Engineer: The binder covers a largely helical surface, with a serine-rich stretch at one side, on a Streptomyces LexA repressor DNA-binding domain-containing protein. It is an antibody Fv, numbered sequentially along each chain.

Target: MLVKDHLTERQERILKCIRDWIAEHGEAPSVREIGRAVGLSSKSSVAYQLDRMEQLGVIDRSVRRGRGRGIALPR

Starting Fv: VH: EVQLVQSGAEVKKPGESLKISCKGSGYTFTSYAIGWVRQMPGKGLEWMGMIYVDISRTRYSPSFQGQVTISADKSITTAYLQWSSLKASDTAMYYCARMPPDFGLDPDMPWGQGTLVTVSS VL: DIVMTQTPLSSPVTLGQPASISCRSSQSLLDLKGDYELSWLQQRPGQPPRLLIYKASNRFSGVPDRFSGSGAGTDFTLKISRVEAEDVGVYYCMQNEDLPYTFGGGTKVEIK

In silico complex, binder last:
């Protein structure tokens, strides 16, 4: 199983949401905006997906500047 | 049938270490988190934290951060709760529970039978 | 952390009579889909907890219809329409909107 095959369909949609939001707004979406866009119910369920995606290296949250919206996409 | 089977009751002295276990079966272990809940004698439930099994990522309640270690071994579908140095105040029943990624989409939360830990001089 | 406050602490009830348990949260439990991320659990004497109600008002599979949940925002209620002997135990509300998950303090239902 290749590493990129570990992304679920929902996680792929989260990644698309983040990419499209940054392209449109110049900043990352909030947890709430992500959850609504991809059909997750709660802040905790979005946090779970983001934790997993960060572990897989498809997002980067290390660049936080005190606002909690510091999601970046690796190049 | 989903089952969470916990290790047996423990009687320990203050200062001793302890690792209790929670073995999951009847479901895909890596698709869920395992949470730990403390119930002190005669008291309510307290959520201690959980582990996302697939990535070994833990989330602790602030009250328990640094007090216990939560871990898992995917190869034997088992989660653990561990103390490096027990205190008498750790005397309690400890439950594991399977936590879904999204309670709104998958509300079921199976519980283990509990592990009684008694810490006394 | 979202604080969950339950009342009463104890609810002695005559067999066959109703019981009502209140749970209040320090923050709205409104989720991203317009539901409330509030569960009710039952713990019978000597047993682990079990799920009764999810999303404030939905009975989990196998839960008798004498159990009903209601509420919105920060104020939620569990009702047992006619208490039976098997309903003796402690009832907890639990929020699962945001981490850390938190429980109410519990309400003991007992037959008087």

How should I read the outcomes?

Analyst: Every structure and outcome reflects a computed picture of the interface rather than a measurement. Each design is compared with the baseline, the best so far.

Engineer: What does VH P101D do in CDR-H3?

Analyst: It is predicted to be strongly deleterious. The proline rests against target Tyr48, and with aspartate no reliable pose emerges. A charge probably suits that aromatic contact poorly.

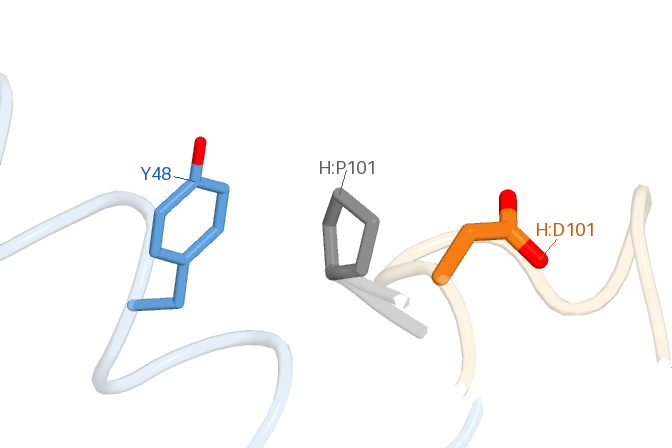
VH P101D overlaid on the earlier pose near target Tyr48, with the old side chain gray, the new one orange and the target blue. The close-ups each come from a single predicted structure, whose polar contacts are dashed; a bond that most other predictions lack is treated as absent in the text.

Engineer: And VH D102N together with VL L32Y?

Analyst: Predicted affinity is lower. In the baseline, VH Asp102 hydrogen-bonds to target Ser41 and Ser45, while VL Leu32 lies against target Arg32, Gly35, Ser41 and Ser42. This design cannot be placed with confidence, and neither mutation can be blamed alone.

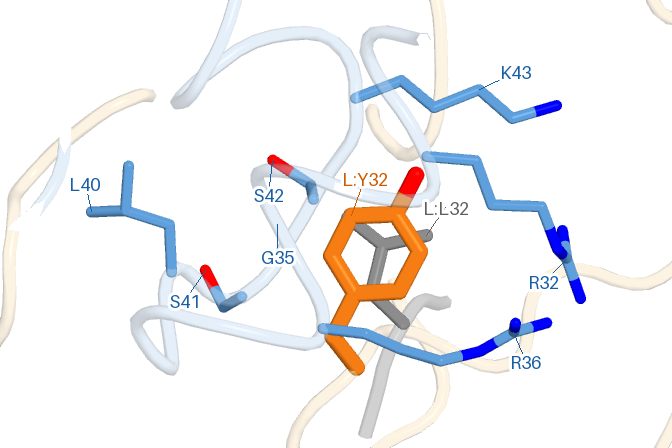
VL L32Y among target residues including Arg32, Gly35 and Ser41.

Engineer: What about VH R59I with VL E37L?

Analyst: The predicted effect is strongly negative. VH Arg59 forms a salt bridge with target Asp51, and VL Glu37 touches target Ser42. Isoleucine cannot keep that bridge, which may contribute, but the new pose is uncertain and the mutations are not separated.

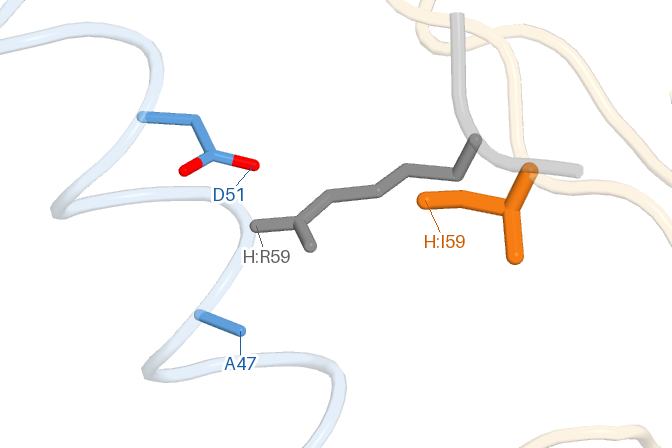
VH R59I with target Ala47 and Asp51.

Engineer: How does VH I55E fare in CDR-H2?

Analyst: Predicted affinity is much lower. The isoleucine sits against target Asp51, Arg52 and Gln55. Glutamate gives no dependable pose, perhaps because it replaces a nonpolar contact with a negative charge beside Asp51.

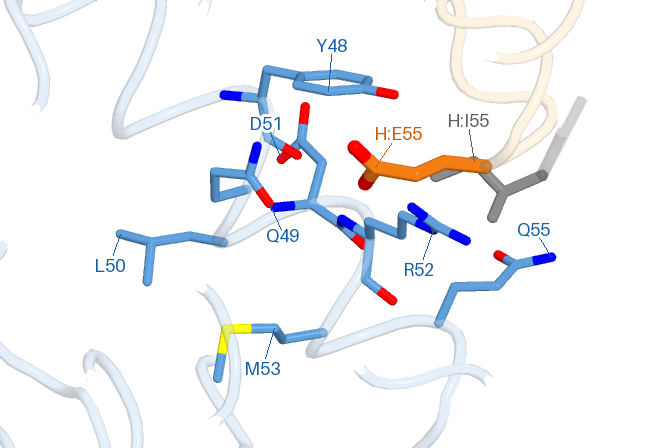
VH I55E overlaid on the earlier pose near target Asp51, Arg52 and Gln55.

Engineer: And VL D31S in CDR-L1?

Analyst: It is predicted to be deleterious, so the starting Fv remains the baseline. The aspartate contacts target Ser41. Without a trustworthy pose for serine, the cause is unclear.

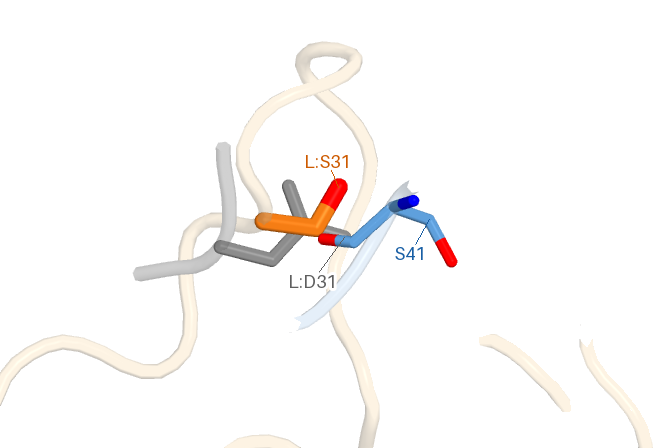
VL D31S beside target Ser41.

Engineer: What does VL N96V do in CDR-L3?

Analyst: It is predicted to be beneficial and enters the baseline. Both residues hydrogen-bond to target Ser44 through their backbone, while VL Glu37 loses its contact with target Ser42. The contacts don't explain the gain; valine may support the loop's shape.

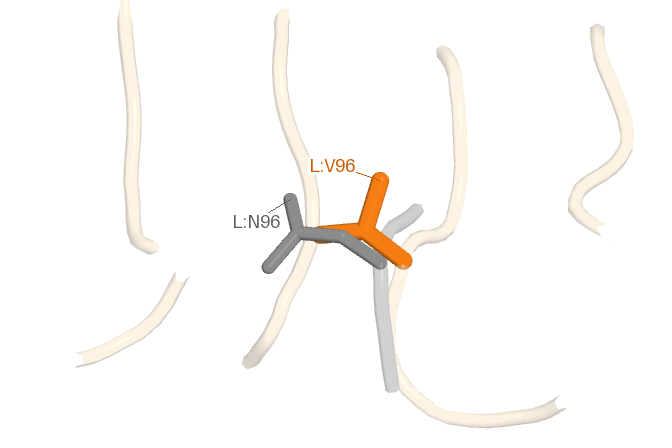
VL N96V, with no target residue close enough to draw.

Engineer: What about VL K33T?

Analyst: The predicted effect is negative. Lysine touches target Gly39 and Ser41 and hydrogen-bonds to the Gly39 backbone. Threonine keeps only the Ser41 contact, apparently too short to reach across this target loop.

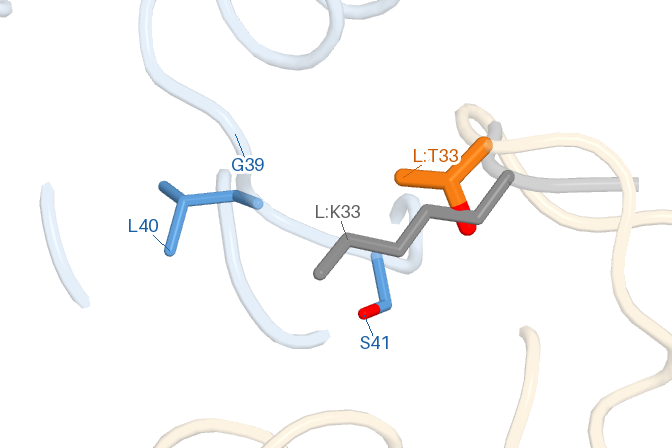
VL K33T with target Gly39, Leu40 and Ser41.

Engineer: And VH P101I?

Analyst: Predicted affinity is lower. Isoleucine still meets target Tyr48, and VH Asp54 now does too, but VL Val96 loses its backbone bond to target Ser44. Proline's rigidity may matter beyond its nonpolar surface.

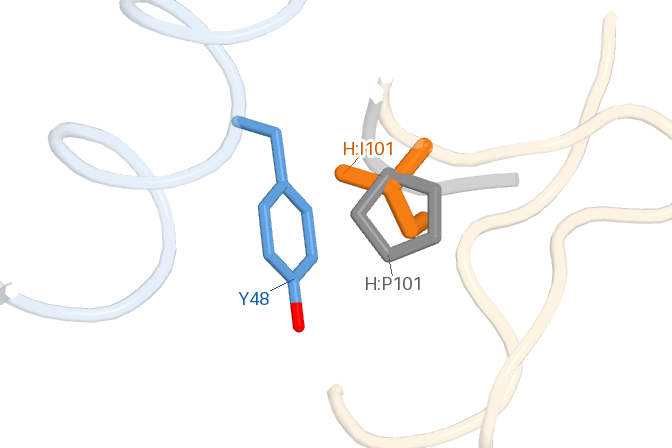
VH P101I beside target Tyr48.

Engineer: How does VL L32G fare?

Analyst: Predicted affinity is higher, and this design becomes the baseline. Glycine gives up leucine's packing but keeps the backbone-to-backbone hydrogen bond with target Ser41. VH Asp54 gains contact with target Tyr48, and VL Lys33 with target Leu40. VH Asp102 trades some of its contacts with target Ser41 and Ser45 for a salt bridge to target Arg10. That rearrangement may outweigh the lost packing.

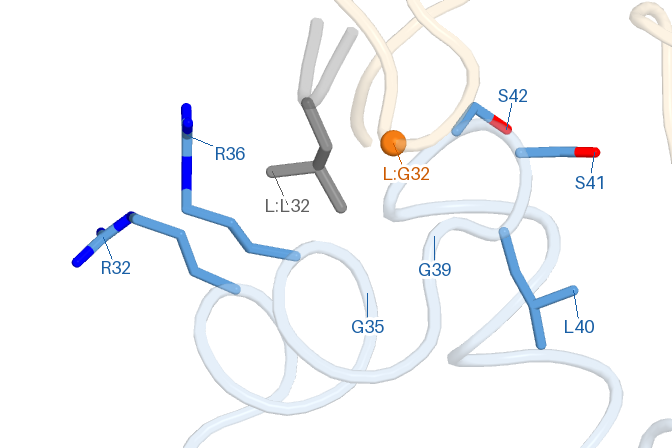
VL L32G near target Arg32, Gly35, Ser41 and Ser42.

Engineer: What does VL Y101F do?

Analyst: It is predicted to be neutral, and the baseline keeps tyrosine. Removing the hydroxyl removes a hydrogen bond to target Ser44, but the ring stays against that serine. The bond seems to contribute little.

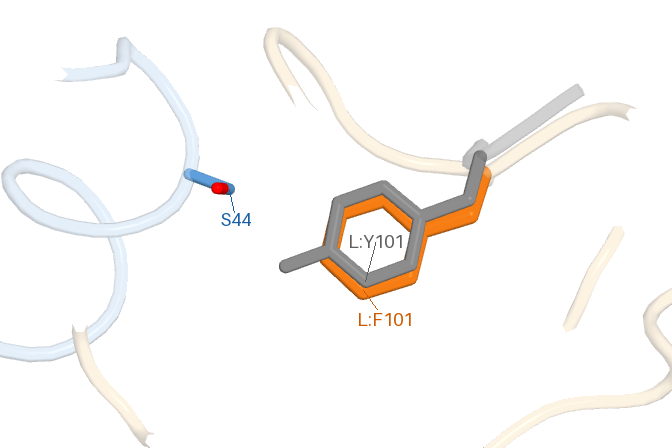
VL Y101F beside target Ser44.

Engineer: What about VH V53P with VL G32F?

Analyst: The predicted effect is positive, and both mutations carry forward. VL Phe32 keeps the backbone bond to target Ser41 and spreads over target Val31, Arg32, Gly35 and Ser41 through Lys43. VH position 53 has no persistent target contact before or after, but its neighbors shift. VH Tyr52 gains a hydrogen bond to target Asp51, and VH Arg57 bonds to that residue's backbone. Meanwhile VH Asp54 leaves target Tyr48, and VH Ile55 leaves target Asp51. The ring's packing, a proline-shaped CDR-H2, or both could be responsible.

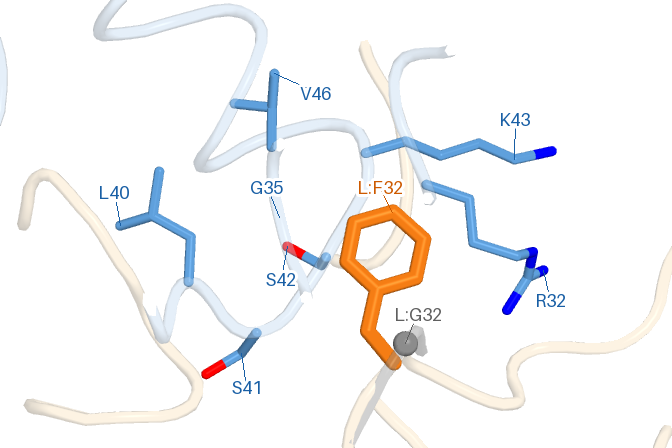
VL G32F, with the old binder overlaid on the new pose near target Arg32, Gly35, Ser41 and Lys43.

Engineer: And VH P101I on this baseline?

Analyst: Here it is predicted to be strongly deleterious. Contact with target Tyr48 survives, but CDR-H2 returns to its earlier contacts, and VH Tyr52 and Arg57 lose their hydrogen bonds to target Asp51. Isoleucine again costs bonds elsewhere, suggesting that proline helps position the wider interface.

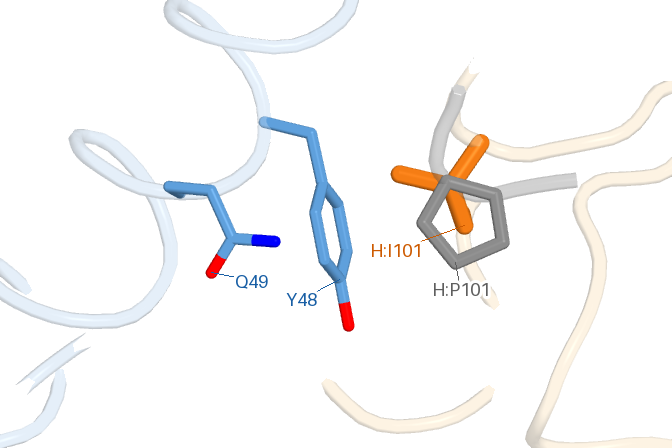
VH P101I with target Tyr48 and Gln49.

Engineer: How do VH I55Q and VH D102Q fare together?

Analyst: Predicted affinity is far lower. In the baseline, VH Ile55 leans on target Arg52 and Gln55, and VH Asp102 bonds to target Ser41 and Ser45. The design adopts a different pose, with VH Gln55 bonding to the backbone of target His25, and the VH Gln102 backbone to target Glu24. Either mutation could have unsettled the original arrangement.

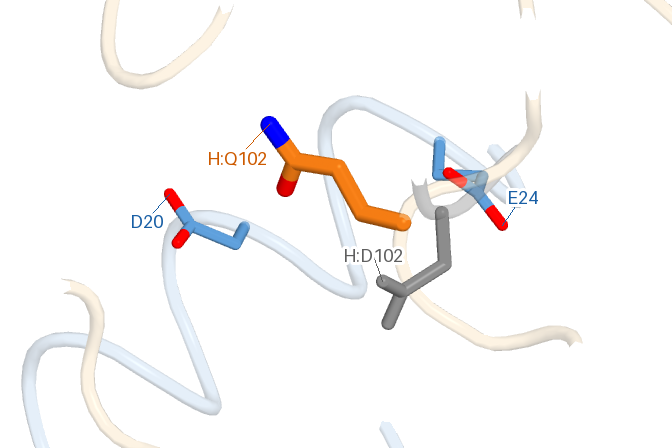
VH D102Q, with the old binder overlaid on the new pose near target Asp20 and Glu24.

Engineer: What does VH D54S do?

Analyst: The predicted effect is strongly negative. The salt bridge to target Arg52 becomes a hydrogen bond from an uncharged side chain, and VH Tyr52 and Arg57 lose their hydrogen bonds to target Asp51. New contacts elsewhere, with target Ser42, Ser45 and Tyr48, apparently cannot replace the charge pairing.

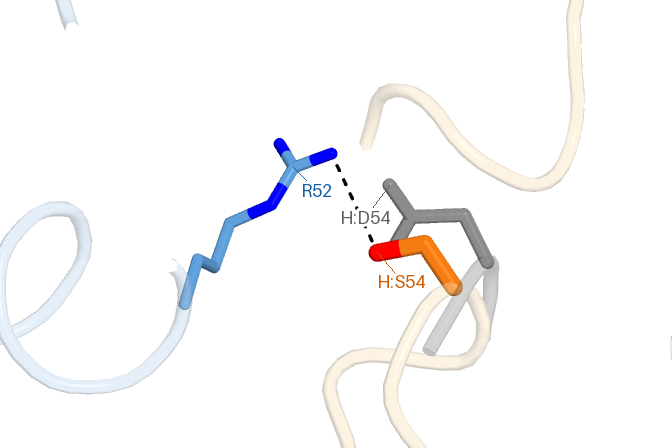
VH D54S beside target Arg52.

Engineer: And VL D31I?

Analyst: It is predicted to be strongly deleterious. Both side chains touch target Ser41 and Ser42, so the local contacts don't explain it. VL Leu30 and Tyr101 gain hydrogen bonds to target Arg32 and Ser44, respectively, but VH Tyr52 and Arg57 lose theirs to target Asp51. Since serine also fares worse, aspartate's charge may help organize this region.

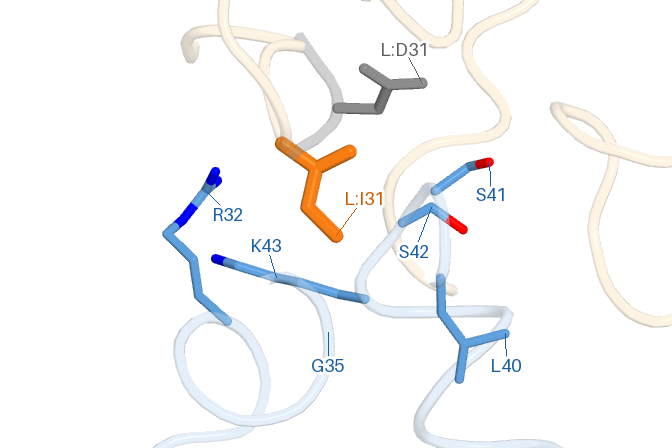
VL D31I near target Arg32, Ser41 and Ser42.

Engineer: Which design ranks highest overall?

Analyst: The one carrying VH V53P, VL L32F and VL N96V relative to the start. Its predicted affinity is far higher than the starting Fv's, and its interface is modelled with moderate confidence.

Final Fv: VH: EVQLVQSGAEVKKPGESLKISCKGSGYTFTSYAIGWVRQMPGKGLEWMGMIYPDISRTRYSPSFQGQVTISADKSITTAYLQWSSLKASDTAMYYCARMPPDFGLDPDMPWGQGTLVTVSS VL: DIVMTQTPLSSPVTLGQPASISCRSSQSLLDFKGDYELSWLQQRPGQPPRLLIYKASNRFSGVPDRFSGSGAGTDFTLKISRVEAEDVGVYYCMQVEDLPYTFGGGTKVEIK

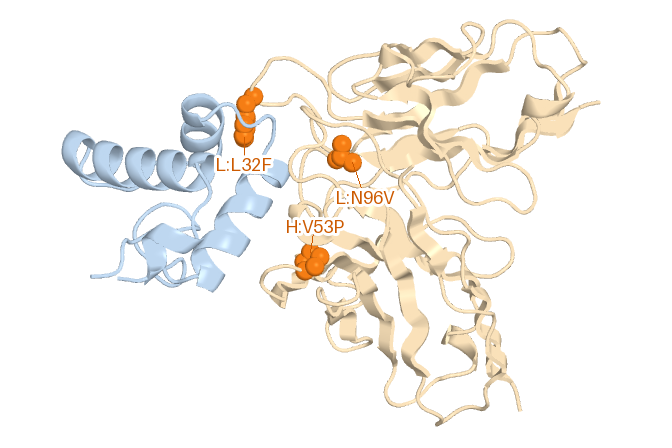
The final complex, with the target pale blue, the binder pale orange and the side chains that differ from the start as orange spheres.

Engineer: So what does this target want from a binder?

Analyst: Along the helix, the predictions favor complementary charges with packing beside them. That means acidic VH Asp54 against target Arg52, basic VH Arg57 and Arg59 against target Asp51, and nonpolar VH Ile55 alongside. VH Tyr52 and rigid VH Pro101 meet target Tyr48.

At target Ser41 through Ser45, they favor hydrogen bonds from VH Asp102 and from the backbone of VL positions 32, 96 and 97. In VL, valine is preferred to asparagine at 96, aspartate suits 31, and a long lysine at 33 reaches target Gly39. VL position 32 follows no simple size rule: glycine outranks leucine, and phenylalanine paired with VH Pro53 ranks higher still. The VL Tyr101 hydroxyl appears optional.

The predictions disfavor replacing VH Pro101, making VH position 55 acidic, shortening VL Lys33, or removing the charge from VH Asp54 or VL Asp31.